A glutamate on one of the helices of Shewanella hanedai lysozyme sits at the centre of this site, where the starting antibody Fv meets it with an arginine from each chain.

Target: MLIKHEGMVLKSYRCTAGKNTIGVGRNLDDAGISQEEALLLLANDIERLELRLTCRLPWIVKLPEPQQLVLLNMAFNLGVGGLLKFKNMLTALERQDIRSTQHEMLNSRWARQVGYRCDDLVKLVANKE

Starting Fv: VH: QVQLVQSGAEVKKPGASVKVSCKASGYTFTDYYISWVRQAPGQGIEWMGWIRPYNDNTNYAQKVQGRVTMTTDRSTSTAYMDLRSLRSDDTAVYYCARRPNLLFASSGDRYGMDVWGQGTTVTVSS VL: DVVMTQSPLSLPVTLGQPASISCRSSQSVEYFFGINMLNWFQQRPGQSPRRLIYKGSNRASGVPDRFSGSGSGTDFTLKISRVEAEDVGFYYCMQRTLSTITFGGGTKVEIK

Co-folded model of the target and the binder:
């Protein structure tokens, strides 16, 4: 009955009272989302990201798991499109040239923007399981 | 339909070796790791290590490092665990279990050890 | 290695009553943005373990809704809302953060 009366809207809109609204009548301005709902959204977003990443870079499923985590973390931050711009890094990683991979990560505008996150991932990418 | 079927029970003397097999069916063998664990009588579960059938990479628990070798035969989709220099405290039920790699773990039912073999009892007695 | 500590070691319960099992890790088992690589397993007498909960709180396929998991980081709880006779057995938590796997010592659930 609620869905019939409120509808289901998957992108935010302003209701007749001028409030930001989504889903089945959820008032985002007043109600927001719960921690449990936020964690569910995160899990779904990561699953979607994993699918897009493996679709665009199918060879990465062959990598050691620490290197898979590095790419997932970068793609979450940059988007898959942003990660794909790291062409030299990705080519080096596919051939397991770890030194070149680390160099390309450190020698990027992204590295300056994220600081310690890049340093942590540079360390992790050398881990072979 | 996904299955792990282990070899039969073994009785061994101290100092001998045992090789337990784990035959996989119903899925792509090289897409999952195979972990080995054991459970001594009346005790909890102890992880022994894993092998990645895709590339034969292994990681062994420190307690068994140097005595264990894990291998696979991709043509028969079978994993093996070889434990050498057996002692009486190696008496246990030995299990294999599969687990997905990180990127194949996006599906809800694939995190951790989702499918287990039936167990293989190894008894070490003098 | 990550040490997993369960309590209690033995848990006698009355049929139809709730049960709660605690698992604590020596370091965070959080993988990525709050996703906890913590599993719960049930082992019925004479059987292989079966997975009940993955990622700290997600019920595995075919697991009754009376089982629930909660917690994050280092402290996790498995709850059975109404214990049934078939719930007798051992329960284990397990962590898997990257390459290593560690089990808790186990909790025996029995009907009193």
């Amino acid at each position: 009955m609620l869905i019939k009366h409120e509808g289901m809207v998957l992108k935010s809109y302003r209701c007749t009272a001028g409030k930001n609204t989504i889903g089945v009548g959820r008032n985002l301005d007043d109600a927001g989302i719960s921690q449990e709902e936020a964690l569910l959204l995160l899990a779904n977003d990561i699953e979607r990201l994993e699918l897009r990443l493996t679709c665009r870079l199918p060879w990465i499923v062959k990598l050691p798991e620490p290197q898979q985590l590095v790419l997932l973390n970068m793609a979450f931050n940059l988007g898959v499109g942003g990660l794909l711009k790291f062409k030299n890094m990705l080519t080096a990683l596919e051939r397991q040239d770890i030194r070149s991979t680390q160099h390309e990560m450190l020698n990027s505008r992204w590295a300056r923007q994220v600081g310690y996150r890049c340093d942590d991932l540079v360390k992790l990418v050398a881990n072979k399981e | 339909q996904v299955q792990l079927v282990q070899s039969g029970a073994e009785v061994k003397k101290p100092g001998a070796s045992v090789k337990v097999s784990c035959k996989a069916s119903g899925y792509t063998f090289t897409d999952y790791y195979i972990s080995w664990v054991r459970q001594a009588p009346g005790q909890g579960i102890e992880w022994m290590g894993w092998i990645r059938p895709y590339n034969d990479n292994t990681n062994y628990a420190q307690k068994v490092q140097g005595r264990v070798t894990m291998t696979t035969d991709r043509s028969t989709s079978t994993a093996y665990m070889d434990l050498r220099s057996l002692r009486s405290d190696d008496t246990a039920v030995y299990y294999c279990a599969r687990r997905p790699n990180l990127l194949f773990a996006s599906s809800g039912d694939r995190y951790g050890m989702d499918v287990w073999g039936q167990g293989t009892t190894v008894t070490v007695s003098s | 290695d990550v040490v997993m500590t369960q309590s209690p070691l033995s848990l006698p319960v009355t049929l139809g009553q709730p049960a709660s099992i605690s698992c604590r890790s020596s370091q965070s088992v959080e993988y990525f943005f709050g996703i906890n690589m913590l599993n719960w397993f049930q082992q019925r007498p004479g059987q292989s373990p079966r997975r009940l909960i993955y990622k700290g709180s997600n019920r595995a396929s075919g697991v009754p809704d009376r089982f629930s998991g909660s917690g994050s980081g280092t402290d996790f709880t498995l709850k059975i809302s109404r214990v049934e006779a078939e719930d007798v057995g051992f329960y284990y938590c397990m962590q898997r953060t990257l390459s290593t796997i560690t089990f808790g010592g186990g909790t025996k659930v029995e009907i009193k």

That glutamate is E65, and its partners are VH R99 and VL R96. To one side, CDR-H2 lies against V61, K62 and L63; to the other, CDR-L1 covers a hydrophobic patch including I46, L69 and F76. Binder residues are labelled VH or VL, unlabelled residues are the target's, and numbering is sequential along each chain.

Every structure and binding effect here comes from computation rather than measurement. Each candidate is built on, and compared with, the best design so far, called the reference.

## Candidate 1

VH F104W + VH S106H performs on a par with the reference in silico. In CDR-H3, tryptophan rests on V61 as phenylalanine did, while histidine reaches L51 where serine only grazed E47 and E50. The added bulk brings no net benefit and is not kept.

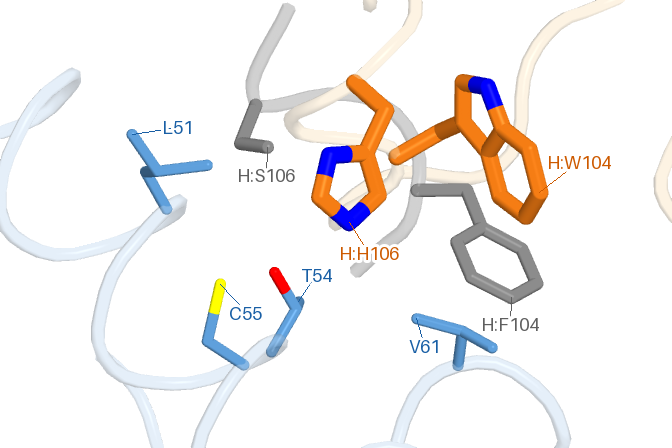
VH F104W + VH S106H near L51, T54 and V61, with the old binder laid onto the new pose; old side chains are gray, new ones orange and target residues blue. In every panel, a dashed line is a polar contact in that particular model; a bond that most other predictions lack is treated as absent in the text.

## Candidate 2

VH L102P underperforms in silico and is discarded. This CDR-H3 leucine lies against E65, Q68 and L69, and its backbone hydrogen-bonds to E65. Proline has no amide hydrogen and less reach, which plausibly explains why the candidate cannot be placed reliably on the target.

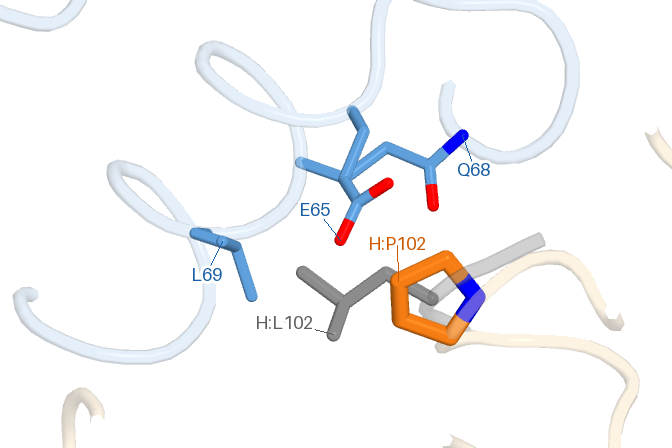
VH L102P beside E65, Q68 and L69.

## Candidate 3

With VH N101H + VL F33Y, in silico performance is essentially unchanged. The CDR-L1 tyrosine retains F76, adds L42 and hydrogen-bonds to R117. In CDR-H3, however, histidine only brushes E65, against which asparagine packed. Gain and loss may cancel, and the reference stands.

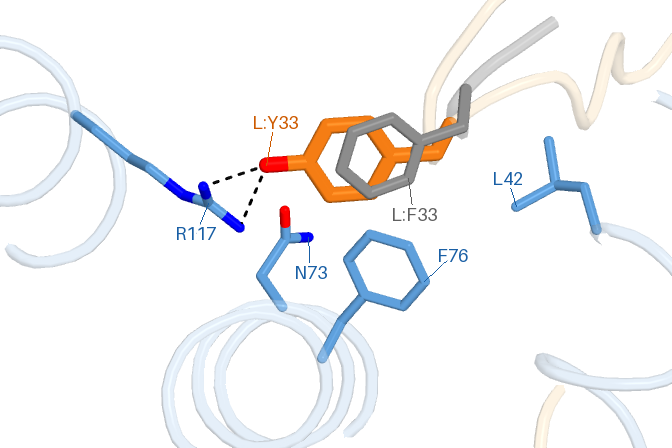
VL F33Y with L42, N73, F76 and R117.

## Candidate 4

VH R52H + VH N101G underperforms severely in silico and is dropped. The CDR-H2 arginine hydrogen-bonds to the backbone of V61 and L63 and leans on K62. Histidine is probably too short to substitute, and glycine removes the side chain that met E65. No dependable binding pose emerges, and either mutation could be responsible.

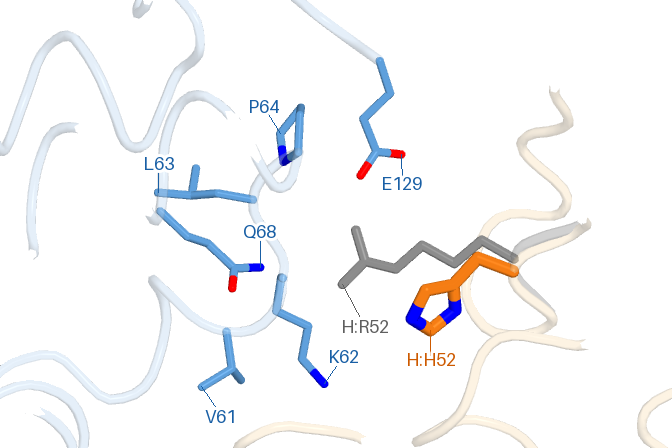
VH R52H laid onto the earlier design's pose, near V61, K62, L63 and E129.

## Candidate 5

VH R52N + VH Y111V underperforms in silico, so the reference remains. Again the pose is uncertain. Since VH Y111 in CDR-H3 only skimmed E50, suspicion falls on losing the arginine, whose long side chain can donate several hydrogen bonds to backbone carbonyls. Neither of its replacements is tested alone, however.

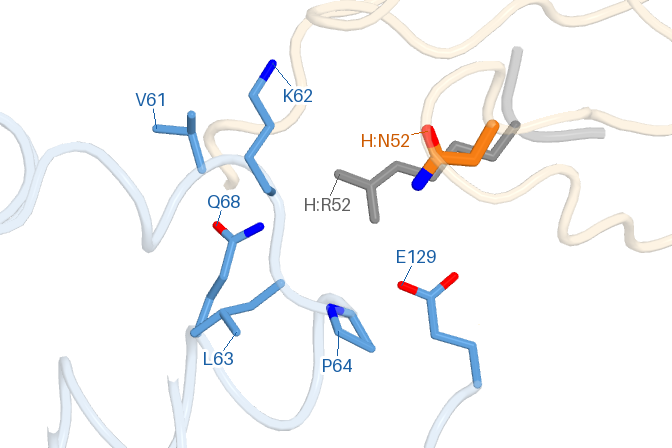
VH R52N near V61, K62, L63 and E129.

## Candidate 6

VH S106A + VL S99K ties with the reference in silico and is set aside. Alanine loses the serine's faint contact with E47 and E50, while the CDR-L3 lysine exchanges a glancing touch on E129 for one on N127. Both positions appear peripheral.

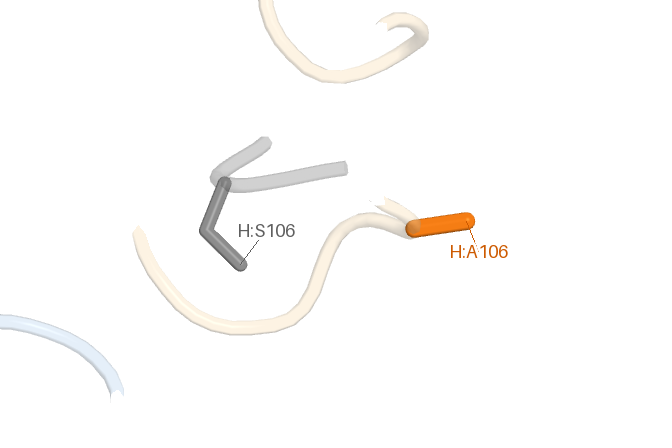
VH S106A, with the old binder laid onto the new pose and no target residue close enough to draw.

## Candidate 7

VH Y33F outperforms the reference in silico and replaces it. The CDR-H1 ring still lies against E65 and E129, but the hydrogen bond to E129 is gone. The contacts do not explain the gain; possibly the hydroxyl costs more to strip of water than its bond repays.

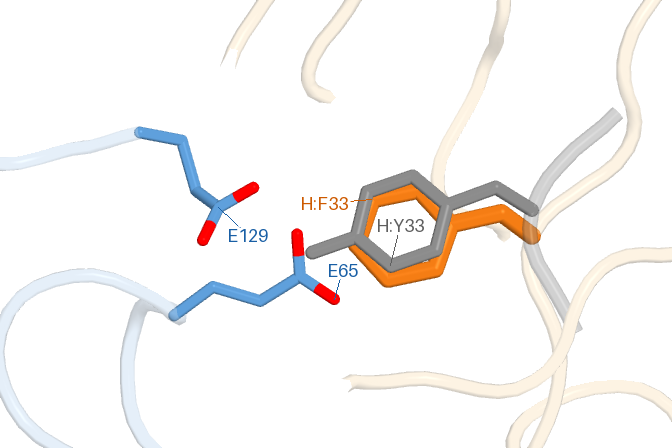
VH Y33F with E65 and E129.

## Candidate 8

VH N101R + VL F32L underperforms in silico and is not retained. In the current reference, VH N101 hydrogen-bonds to Q68 and the V61 backbone, and arginine preserves both bonds. The CDR-L1 phenylalanine spans I46, L69, L72, N73 and F76, whereas leucine reaches only L69 and N73. Reduced coverage of this patch is the likelier cause, although CDR-H3 contacts also shift.

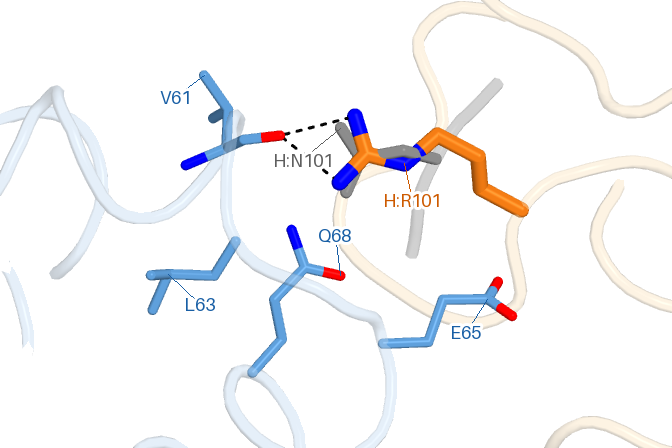
VH N101R with V61, L63, E65 and Q68.

## Candidate 9

In silico, VL F33I + VL T97N outperforms the reference and is carried forward. Phenylalanine lay against F76 and R117; isoleucine meets F76 and L42, a more uniformly hydrophobic setting. Neither CDR-L3 residue at VL 97 holds a steady contact, and VH R110 gains one with L51. The isoleucine may be a better fit, but its contribution is not isolated.

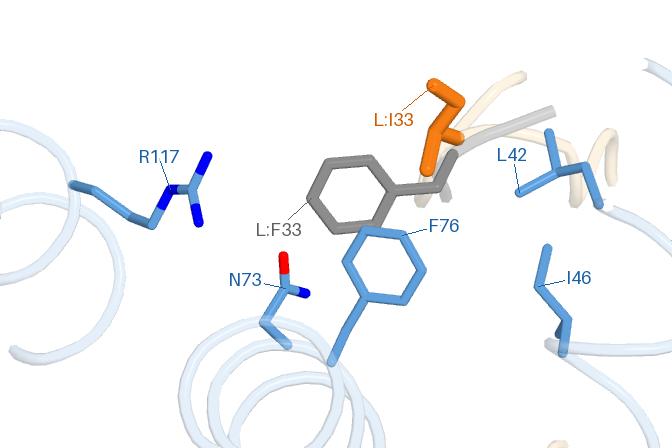
VL F33I with L42, I46, F76 and R117.

## Candidate 10

VH F33I underperforms in silico, and phenylalanine stays. Isoleucine loses the ring's contact with E65, while VH R52 loses its hold on V61 and K62. A flat aromatic side chain here may therefore both cover E65 and help position that arginine.

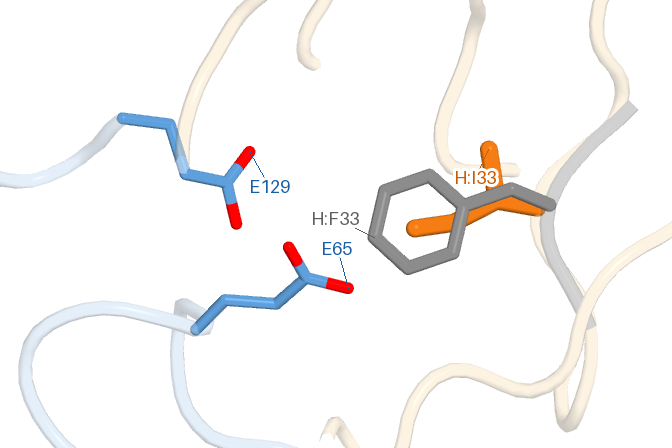
VH F33I near E65 and E129.

## Candidate 11

VH N57L + VL L98A underperforms by a wide margin in silico and is abandoned. The CDR-H2 asparagine sat against E129, and the CDR-L3 leucine against P66. Putting a nonpolar group beside a carboxylate could hurt, as could shrinking a hydrophobic contact. With no trustworthy pose, the two effects cannot be separated.

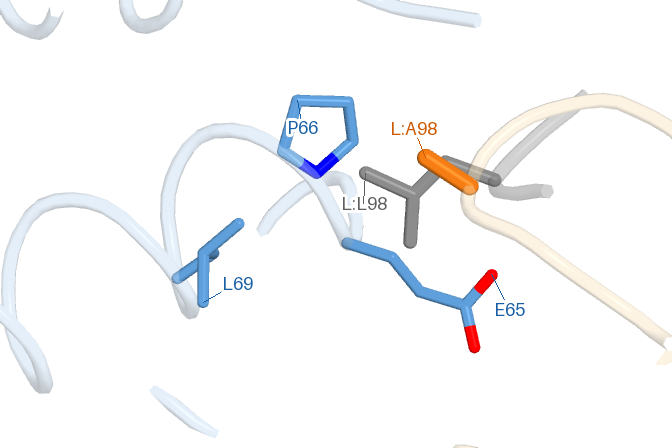
VL L98A near E65, P66 and L69.

## Candidate 12

VH R110K makes no appreciable difference in silico, and arginine is retained. In CDR-H3, it forms a salt bridge with E47 and touches L51, whereas lysine pairs with E50. Either cation seems able to find a partner on this acidic stretch.

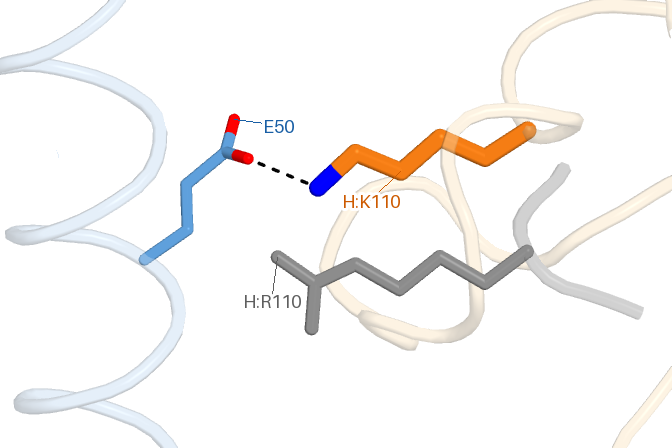
VH R110K with E50, the old binder laid onto the new pose.

## Candidate 13

VH P100G + VH F104G outperforms in silico and becomes the reference. Position VH 100 only brushes E65 before and after, and VH 104 gives up a by now marginal contact with V61. Elsewhere, VL L98 gains E65 and L69, while VH R110 leaves L51. Perhaps a more flexible CDR-H3 lets the Fv settle better, though neither glycine is tested alone.

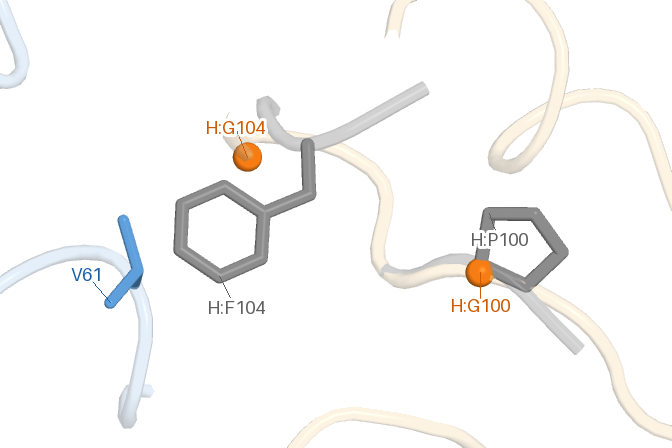
VH P100G + VH F104G near V61.

## Candidate 14

VH W50E holds level in silico and is not adopted. The CDR-H2 tryptophan rests on E129, while glutamate makes no lasting target contact. That contact appears dispensable, despite the size of the ring.

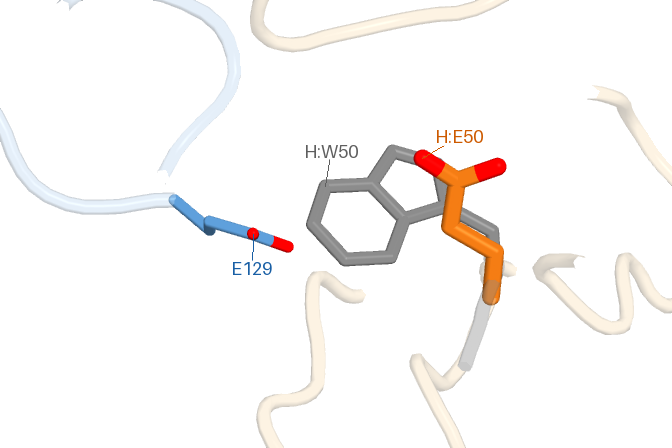
VH W50E near E129.

## Candidate 15

VH A105P + VL Y31F outperforms the reference in silico and takes its place. Neither alanine nor proline steadily touches the target, and the CDR-L1 ring loosens its contact with L69. VH L103 also loses L72, and VL I35 loses I46. These contacts do not account for the improvement; proline might favor a useful CDR-H3 shape.

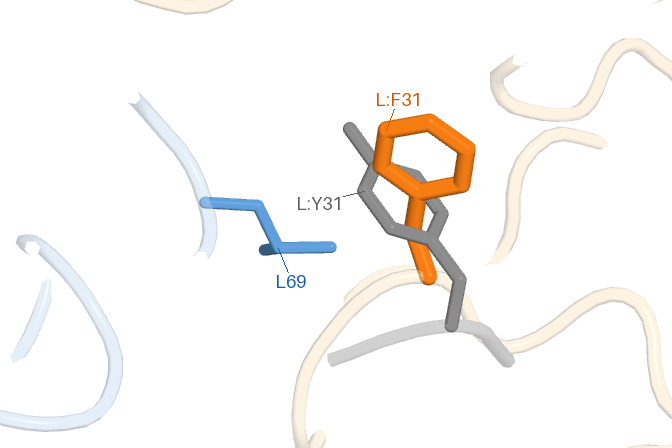
VL Y31F beside L69.

## What the predictions favor

Candidate 15 is the best overall and far outperforms the start in silico, with a confidently modelled interface. It carries VH Y33F + VH P100G + VH F104G + VH A105P and VL Y31F + VL F33I + VL T97N.

Final Fv: VH: QVQLVQSGAEVKKPGASVKVSCKASGYTFTDYFISWVRQAPGQGIEWMGWIRPYNDNTNYAQKVQGRVTMTTDRSTSTAYMDLRSLRSDDTAVYYCARRGNLLGPSSGDRYGMDVWGQGTTVTVSS VL: DVVMTQSPLSLPVTLGQPASISCRSSQSVEFFIGINMLNWFQQRPGQSPRRLIYKGSNRASGVPDRFSGSGSGTDFTLKISRVEAEDVGFYYCMQRNLSTITFGGGTKVEIK

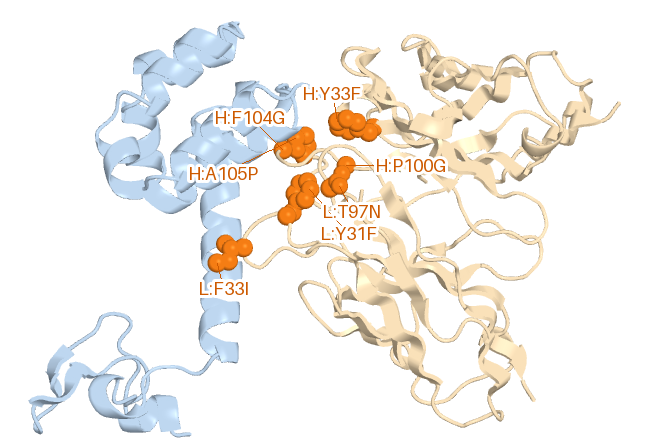
The final complex, with the target pale blue, the binder pale orange and side chains that differ from the start as orange spheres.

Around E65, the predictions favor phenylalanine at VH 33, alongside the salt bridges from VH R99 and VL R96, which are never mutated. VH L102 and VH L103 supply nonpolar packing and backbone hydrogen bonds to E65 and Q68, respectively.

The V61–L63 loop region and E129 appear to want polar partners. In the final model, VH R52 bonds to that backbone and pairs with E129, which VH N55 and VH N57 also hydrogen-bond. The hydrophobic patch suits a broad ring at VL 32, isoleucine at VL 33 and leucine at VL 98. Either arginine or lysine serves at VH 110, and VH 104 needs no bulk.

The predictions argue against proline at VH 102 and isoleucine at VH 33. Less certainly, because the evidence comes from paired mutations, they also argue against shortening VH R52, making VH N57 nonpolar, or shrinking VL F32 or VL L98.